# Shaping an antibody against a nucleoside 2-deoxyribosyltransferase domain

The surface this antibody covers is a patchwork of loops and helices, where acidic side chains lie beside hydrophobic ones. It belongs to a bacterial nucleoside 2-deoxyribosyltransferase domain-containing protein.

The target sequence: MAHTVYLAGGMRTGWQDQVINAAPDLDYKDPRTHGLRKEKEYTEWDLNAIDESTIMFAFLEADNPSGAGLALEIGYAKAQGKYIIFVCEAQHPHYRYFGMSRMCANRVYDYLEDGVEFLRTFQTFPRDASDPDNYYGRSRD

The starting antibody Fv: VH: EVQLVESGGGLVQPGGSLRLSCAASGFTFRRHFMSWVRQAPGKGLEWVSLIRNSLGVTYYADSVKGRFTISRDNSKNTLYLQMNSLRAEDTAVYYCARHLGDRGSNALDVWGQGTLVTVSS VL: DIQMTQSPSSLSASVGDRVTITCQASQDIDTNLNWYQQKPGKAPKLLIYDADKLQTGVPSRFSGSGSGTDFTFTISSLQPEDIATYYCQQTLSFRLTFGQGTKVEIK

The predicted pose of the binder on its target:
Amino acid sequence: MAHTVYLAGGMRTGWQDQVINAAPDLDYKDPRTHGLRKEKEYTEWDLNAIDESTIMFAFLEADNPSGAGLALEIGYAKAQGKYIIFVCEAQHPHYRYFGMSRMCANRVYDYLEDGVEFLRTFQTFPRDASDPDNYYGRSRD
Amino acid sequence: EVQLVESGGGLVQPGGSLRLSCAASGFTFRRHFMSWVRQAPGKGLEWVSLIRNSLGVTYYADSVKGRFTISRDNSKNTLYLQMNSLRAEDTAVYYCARHLGDRGSNALDVWGQGTLVTVSS
Amino acid sequence: DIQMTQSPSSLSASVGDRVTITCQASQDIDTNLNWYQQKPGKAPKLLIYDADKLQTGVPSRFSGSGSGTDFTFTISSLQPEDIATYYCQQTLSFRLTFGQGTKVEIK
């Protein structure tokens, strides 16, 4: 089963290239490629790209001042049953405000390289993304 | 033991260049943000530059932007500061400092002992 | 950039006195405020991070409080070894800024 990965996050650092280069055998939906500038248009594109994906790779960079759009997309992906890998960067000054977003994710990492290493397991040892594996909610007693 | 050791300070003429190094040991260097902080004689602390743990993202104080370049080599556990077009007001002790790795925290929890840079004719 | 204004610039107090230093940010920095101690000829040392959290190994007579724009650092009972300059510093922006420092002396 081929996975399509939606790359959720900021567009200033080129982190998406690092992900794609590290896991090149996956298909990607990369919002940097659409060039849309009107809010309605890029919102529709982004939500449709999430709908067409099996995995969301979400990255909250430490210098992202808001993360509101990212949190919205994570909530949407959760509602649509997508497998969510969320790199919530440890150094973000408002890390504590993303607790709900982290609870929506199947895997949470502090550092980009660890999230990428996990994503690579979907290309070399294909996994069934329909089985959620939420790091914080996995053990329920 | 967590350690930061600066080197490369010295006397340099105005307009000259100097490269500072900071050797890190005792922790996972690649996972920490790193900063340079300087202190002119008899003056307070002035942050100079920050480099993130990944993606090569850097920040500079306006007083050094365009003249100084921060970099890191994670394979050698070493932080660098390339200082070009030096001015008398760059005379200071330069400290290498590690940012806390705790979630949501960015305080400078480990400091080196500093290296003196003197810019004088 | 976020400006940090520290008060007072210097103070003199007796051993056992309560010492209070304030720090004001030019904009809301939430709790992203740290306090450092620097003794003469030495590198700075982190005492308090994220406004009120005590760094490991720091004596409990040191404390911090505040959020938003107004922050307070307190030494509950000044000791001779507390002669130093104290700096506040914000870490909300990664263009970091320090206060100008407060020099604490013993009478």

All structures and binding changes here are computed, not measured. Numbering is sequential along each chain. Antibody residues are marked heavy or light, and unmarked residues are the target's. Each variant builds on the best design so far, called the template.

## 1. What does heavy F33Y do?

Heavy F33, in CDR-H1, rests against A62 and Q91. Tyrosine here is predicted to diminish binding. The new ring keeps Q91 but loses A62, suggesting that the added hydroxyl fits poorly, even though CDR-H3 gains hydrogen bonds to Q91.

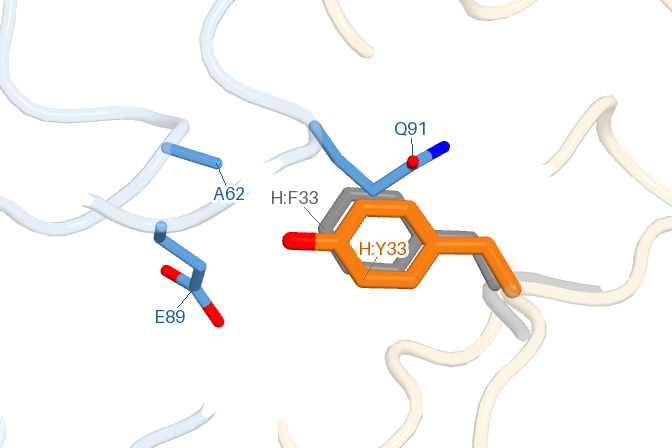
Heavy F33Y, with the old side chain gray, the new one orange, and target A62, E89 and Q91 blue. The close-ups each come from a single predicted structure, whose polar contacts are dashed; some don't hold up in repeat predictions, and the text doesn't count them.

## 2. How does heavy L100M fare?

Heavy L100, in CDR-H3, hydrogen-bonds to Q91 through its backbone. The replacement is predicted to boost binding and joins the template. That bond remains, while heavy S105 and heavy N106 add hydrogen bonds to Q91 and heavy R103 reaches R140. Flexible methionine may help the loop settle.

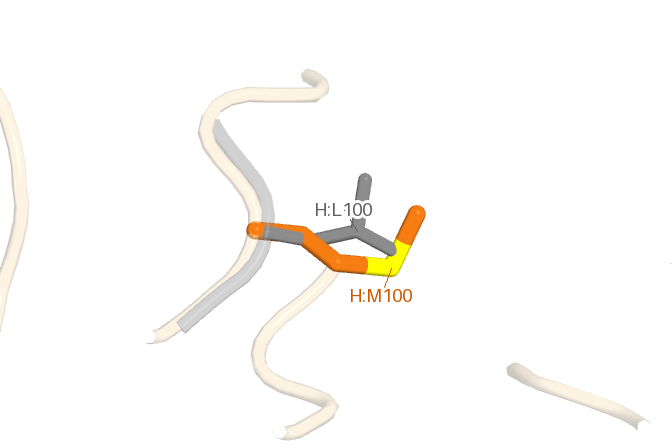
Heavy L100M, with no target residue close enough to draw.

## 3. What comes of heavy L55Y/N106H?

Heavy L55, in CDR-H2, nestles against W15 and L112, while heavy N106 hydrogen-bonds to Q91. Together, the replacements are predicted to diminish binding sharply. The variant cannot be placed reliably on the target, so its contacts offer no explanation. Crowding by either ring is possible.

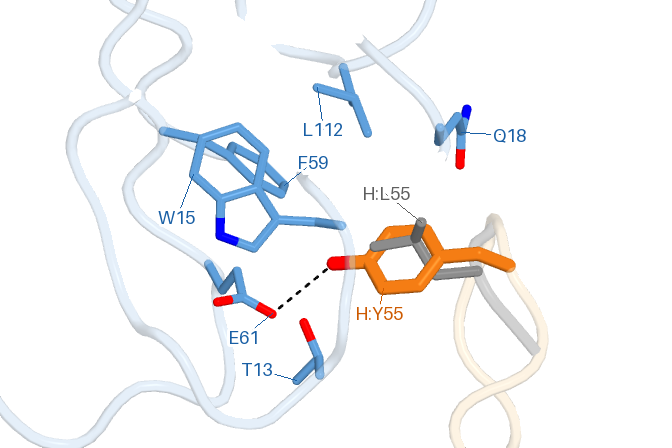
Heavy L55Y, shown with target W15, Q18, F59 and L112.

## 4. What happens with heavy R52A/R103Y?

Heavy R52, in CDR-H2, forms salt bridges with E61, D63 and E89. Heavy R103, in CDR-H3, pairs with D110 and lies against A90, Y95 and R140. This variant is predicted to diminish binding. Alanine makes no lasting contact, and tyrosine offers D110 a hydrogen bond in place of the salt bridge. Losing positive charge against these acids probably hurts.

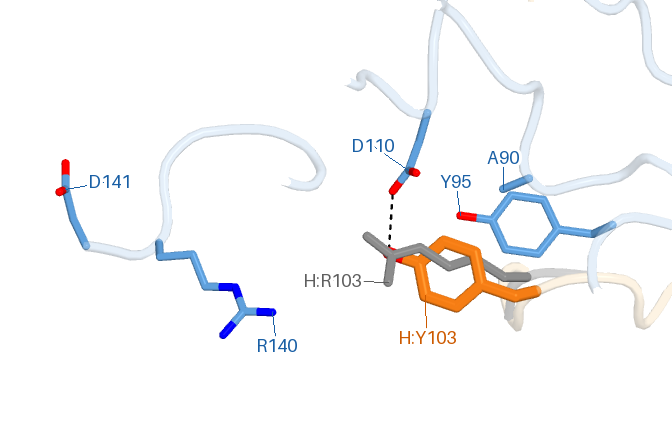
Heavy R103Y near target A90, Y95 and D110.

## 5. What about heavy R103K?

This time the arginine contacting A90, Y95, D110 and R140 changes alone. The replacement is predicted to diminish binding. Lysine preserves the D110 salt bridge but loses A90 and R140, sits near positive R138, and leaves CDR-H3 with fewer hydrogen bonds to Q91. Charge alone seems insufficient here.

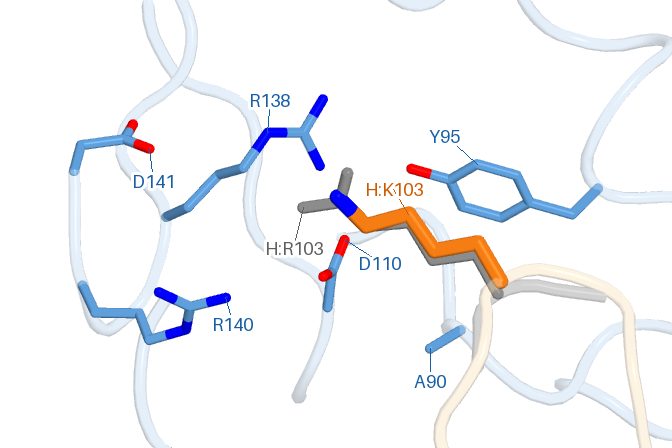
Heavy R103K with target Y95, D110, R138 and R140.

## 6. Where does heavy R31I/N53E lead?

Heavy R31, in CDR-H1, leans on Y111 and pairs with E113 and D114. Heavy N53, in CDR-H2, only grazes E89 and Y111. The combination is predicted to diminish binding greatly. The antibody docks differently, with isoleucine against Y109 and D114 and glutamate against V108. Removing a positive charge while adding a negative one likely disfavors the original acidic site.

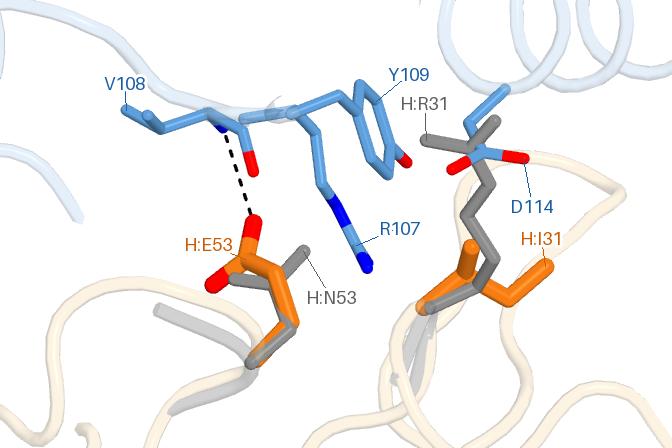
Heavy R31I/N53E with target V108, Y109 and D114, the old binder overlaid on the new pose.

## 7. How does heavy F33Y/light N32Q play out?

Heavy F33 touches A62 and Q91, while light N32, in CDR-L1, brushes P93 and H94. Binding is predicted to diminish. Glutamine gains a hydrogen bond to the P93 backbone, but tyrosine again loses A62. Given variant 1, the tyrosine is the likelier cause.

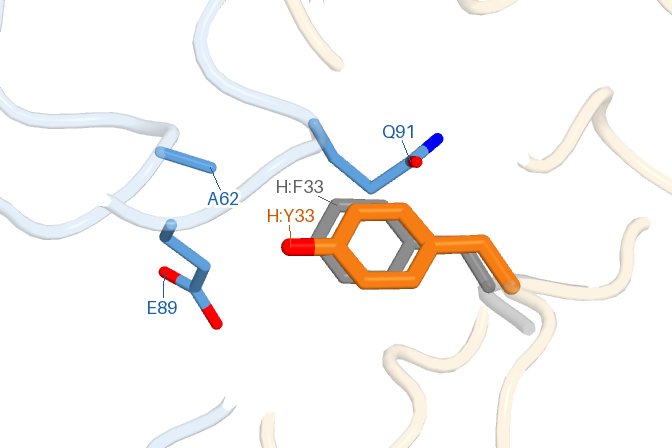
Heavy F33Y beside target A62, E89 and Q91.

## 8. What does heavy R30L/R52V change?

Heavy R30, in CDR-H1, forms a salt bridge with E113, and heavy R52 engages E61, D63 and E89. Replacing both is predicted to diminish binding steeply. Neither new side chain holds a stable contact, and some hydrogen bonds to Q91 disappear. Hydrocarbon cannot balance a carboxylate's charge, which probably explains much of the loss.

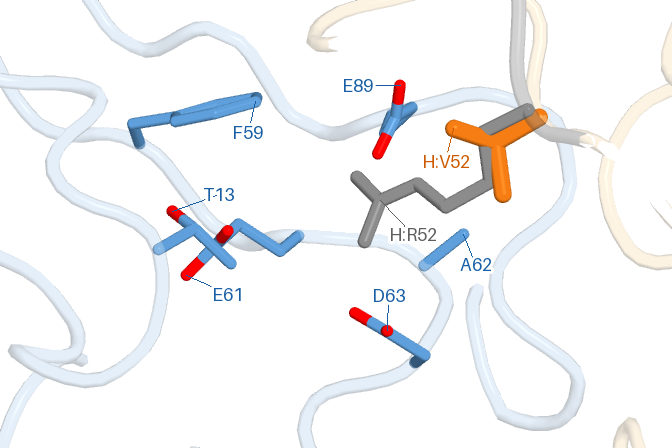
Heavy R52V with target E61, D63 and E89.

## 9. What follows from heavy L55T/R103T?

Heavy L55 covers W15 and L112, while heavy R103 reaches A90, Y95, D110 and R140. The pair is predicted to diminish binding severely. Heavy T55 touches F59 instead, and heavy T103 keeps only A90 and Y95. Threonine appears too short for either role, though the two costs cannot be separated.

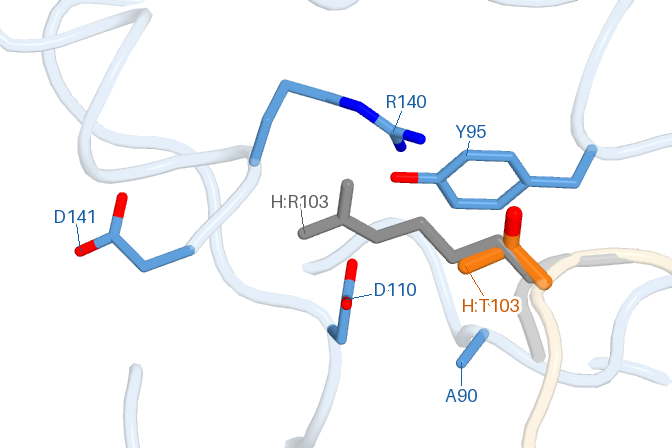
Heavy R103T with target A90, Y95 and D110.

## 10. How does heavy G101L/light L92V fare?

Heavy G101, in CDR-H3, skims A90, Q91 and Y111, and light L92, in CDR-L3, sits against H94. This variant is predicted to boost binding, and both replacements enter the template. The contacts do not explain why: both new residues touch the target only faintly, and heavy R103 loses its packing against R140. Replacing glycine might stiffen CDR-H3, but neither change is tested alone.

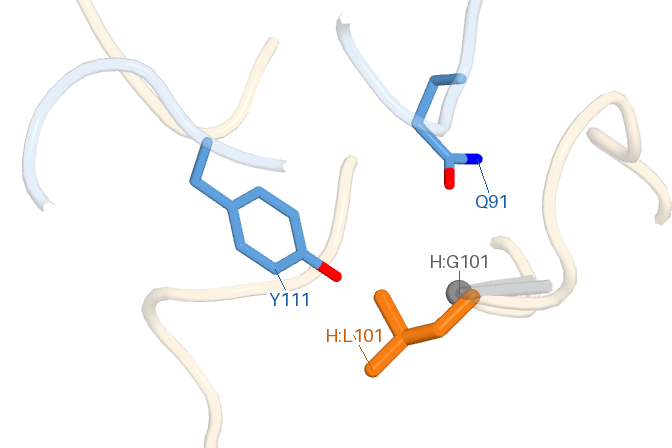
Heavy G101L near target Q91 and Y111.

## 11. What does heavy S105G do?

The backbone of heavy S105, in CDR-H3, hydrogen-bonds to Q91. Glycine is predicted to diminish binding. The bond survives, so the cause may lie beyond the contacts, perhaps in a floppier loop.

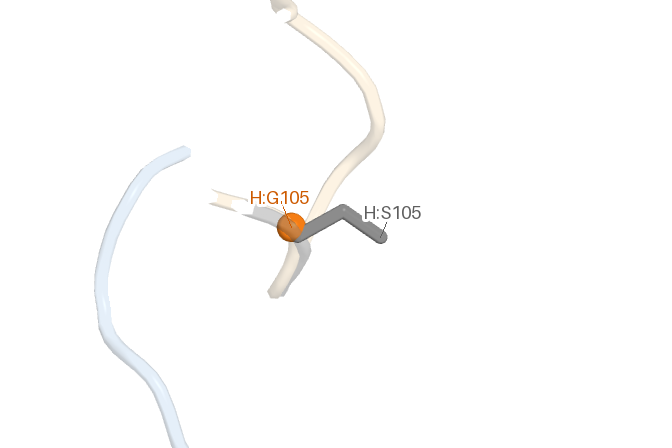
Heavy S105G, with no target residue near enough to show.

## 12. What about heavy S54Y?

Heavy S54, in CDR-H2, makes only glancing contact with E89. The replacement is predicted to diminish binding. Tyrosine lies against F59 and L112, while heavy L55 loses L112. The ring may be competing with its neighbor for the same hydrophobic surface.

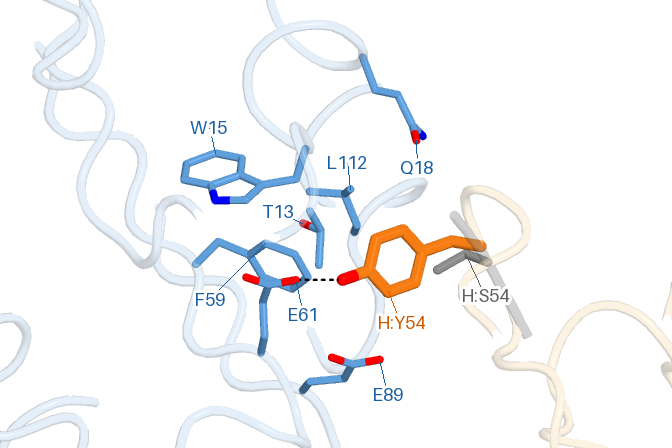
Heavy S54Y with target W15, F59, E89 and L112.

## 13. What comes of light N32I?

Light N32 lies at the fringe of P93 and H94. Isoleucine is predicted to leave binding about the same, so the template stands. It fits against P93, but that added nonpolar contact apparently brings little net benefit.

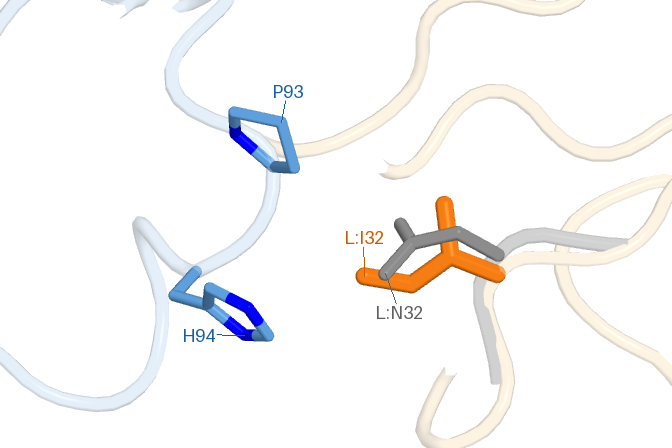
Light N32I beside target P93 and H94.

## 14. What happens with heavy S54Y/D102K?

Heavy S54 grazes E89, and heavy D102, in CDR-H3, brushes A90 and Q91. These replacements are predicted to diminish binding. Tyrosine meets F59, E89 and L112, again at the expense of heavy L55, while lysine scarcely reaches A90. With no salt bridge, the new charge seems unable to compensate.

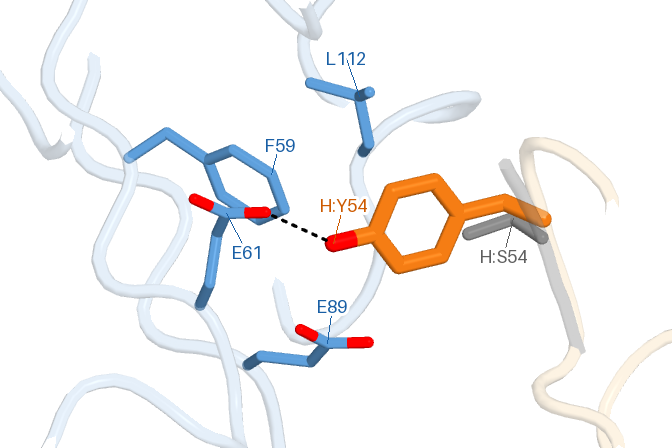
Heavy S54Y near target F59, E89 and L112.

## 15. What happens with heavy N53P/S54Y?

Both old residues make faint contact with E89, and heavy N53 also skims Y111. The pair is predicted to boost binding and is carried into the template. Proline has no lasting target contact, but tyrosine now hydrogen-bonds to Q18 and rests against Q18, L112 and E113. Heavy L55 keeps L112, and the heavy L101 backbone gains a bond to Q91, although heavy F33 loses A62 and heavy R103 loses A90.

Compared with variant 12, only the proline differs. Its constrained backbone plausibly steers the ring to a more suitable spot.

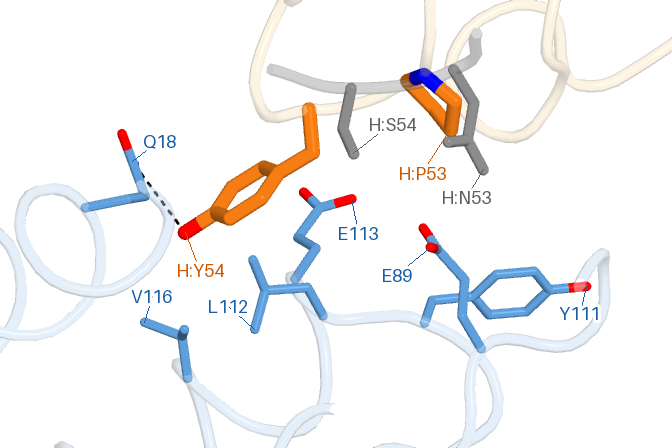
Heavy N53P/S54Y with target Q18, L112 and E113.

## 16. Where does heavy Y54S/Y59R lead?

Heavy Y54 contacts Q18, L112 and E113, while heavy Y59, also in CDR-H2, lies against D63 and hydrogen-bonds to it. Exchanging both is predicted to diminish binding. Serine hardly reaches E113, and arginine forms a salt bridge with D63. That bridge apparently cannot repay the lost aromatic contacts.

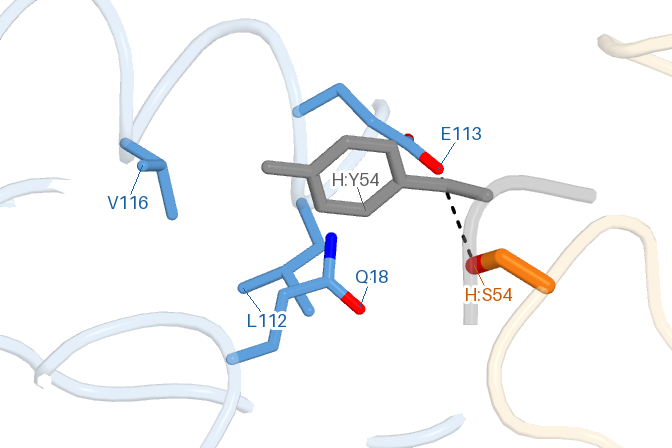
Heavy Y54S with target Q18, L112 and E113.

## 17. How does heavy R52S/L101S play out?

In this template, heavy R52 pairs with D63 and E89, and the heavy L101 backbone bonds to Q91. The variant is predicted to diminish binding sharply. The serines keep none of those bonds, and heavy Y54 loses Q18. As in variants 4 and 8, leaving the acids unpaired is a likely contributor.

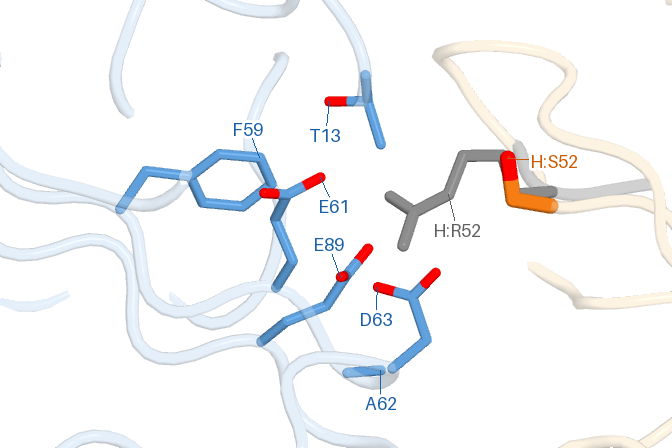
Heavy R52S with target E61, D63 and E89.

## The resulting design

Variant 15 is the best overall, combining heavy N53P/S54Y/L100M/G101L with light L92V. Relative to the start, it is predicted to boost binding greatly, and its interface is modelled with confidence.

Its sequence: VH: EVQLVESGGGLVQPGGSLRLSCAASGFTFRRHFMSWVRQAPGKGLEWVSLIRPYLGVTYYADSVKGRFTISRDNSKNTLYLQMNSLRAEDTAVYYCARHMLDRGSNALDVWGQGTLVTVSS VL: DIQMTQSPSSLSASVGDRVTITCQASQDIDTNLNWYQQKPGKAPKLLIYDADKLQTGVPSRFSGSGSGTDFTFTISSLQPEDIATYYCQQTVSFRLTFGQGTKVEIK

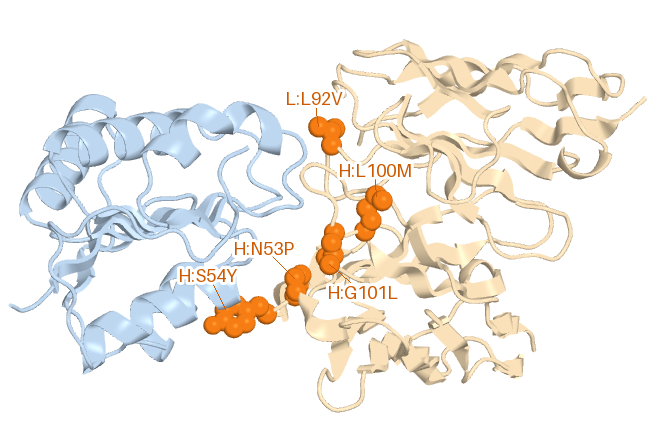
The final complex, with the target pale blue, the binder pale orange, and side chains that differ from the start as orange spheres.

## What this target wants

The predictions favor arginine facing the target's acids: heavy R30 and heavy R31 at the E113–D114 patch, heavy R52 at D63 and E89, and heavy R103 at D110. Every variant removing one fares worse, though only heavy R103 is changed alone, and there even lysine falls short.

Near W15, Q18 and L112, they favor leucine at heavy 55 and tyrosine at heavy 54, provided proline precedes it. Around Q91, they favor phenylalanine at heavy 33 and a CDR-H3 that offers backbone hydrogen bonds, with methionine at heavy 100 and serine at heavy 105. Heavy Y59 and light F94 set aromatic rings against D63, and light D30 pairs with R96, although none of these is tested alone.

The predictions argue against stripping positive charge from the interface, adding a hydroxyl at heavy 33, putting glycine at heavy 105, or introducing a large ring where it takes over a neighbor's contact.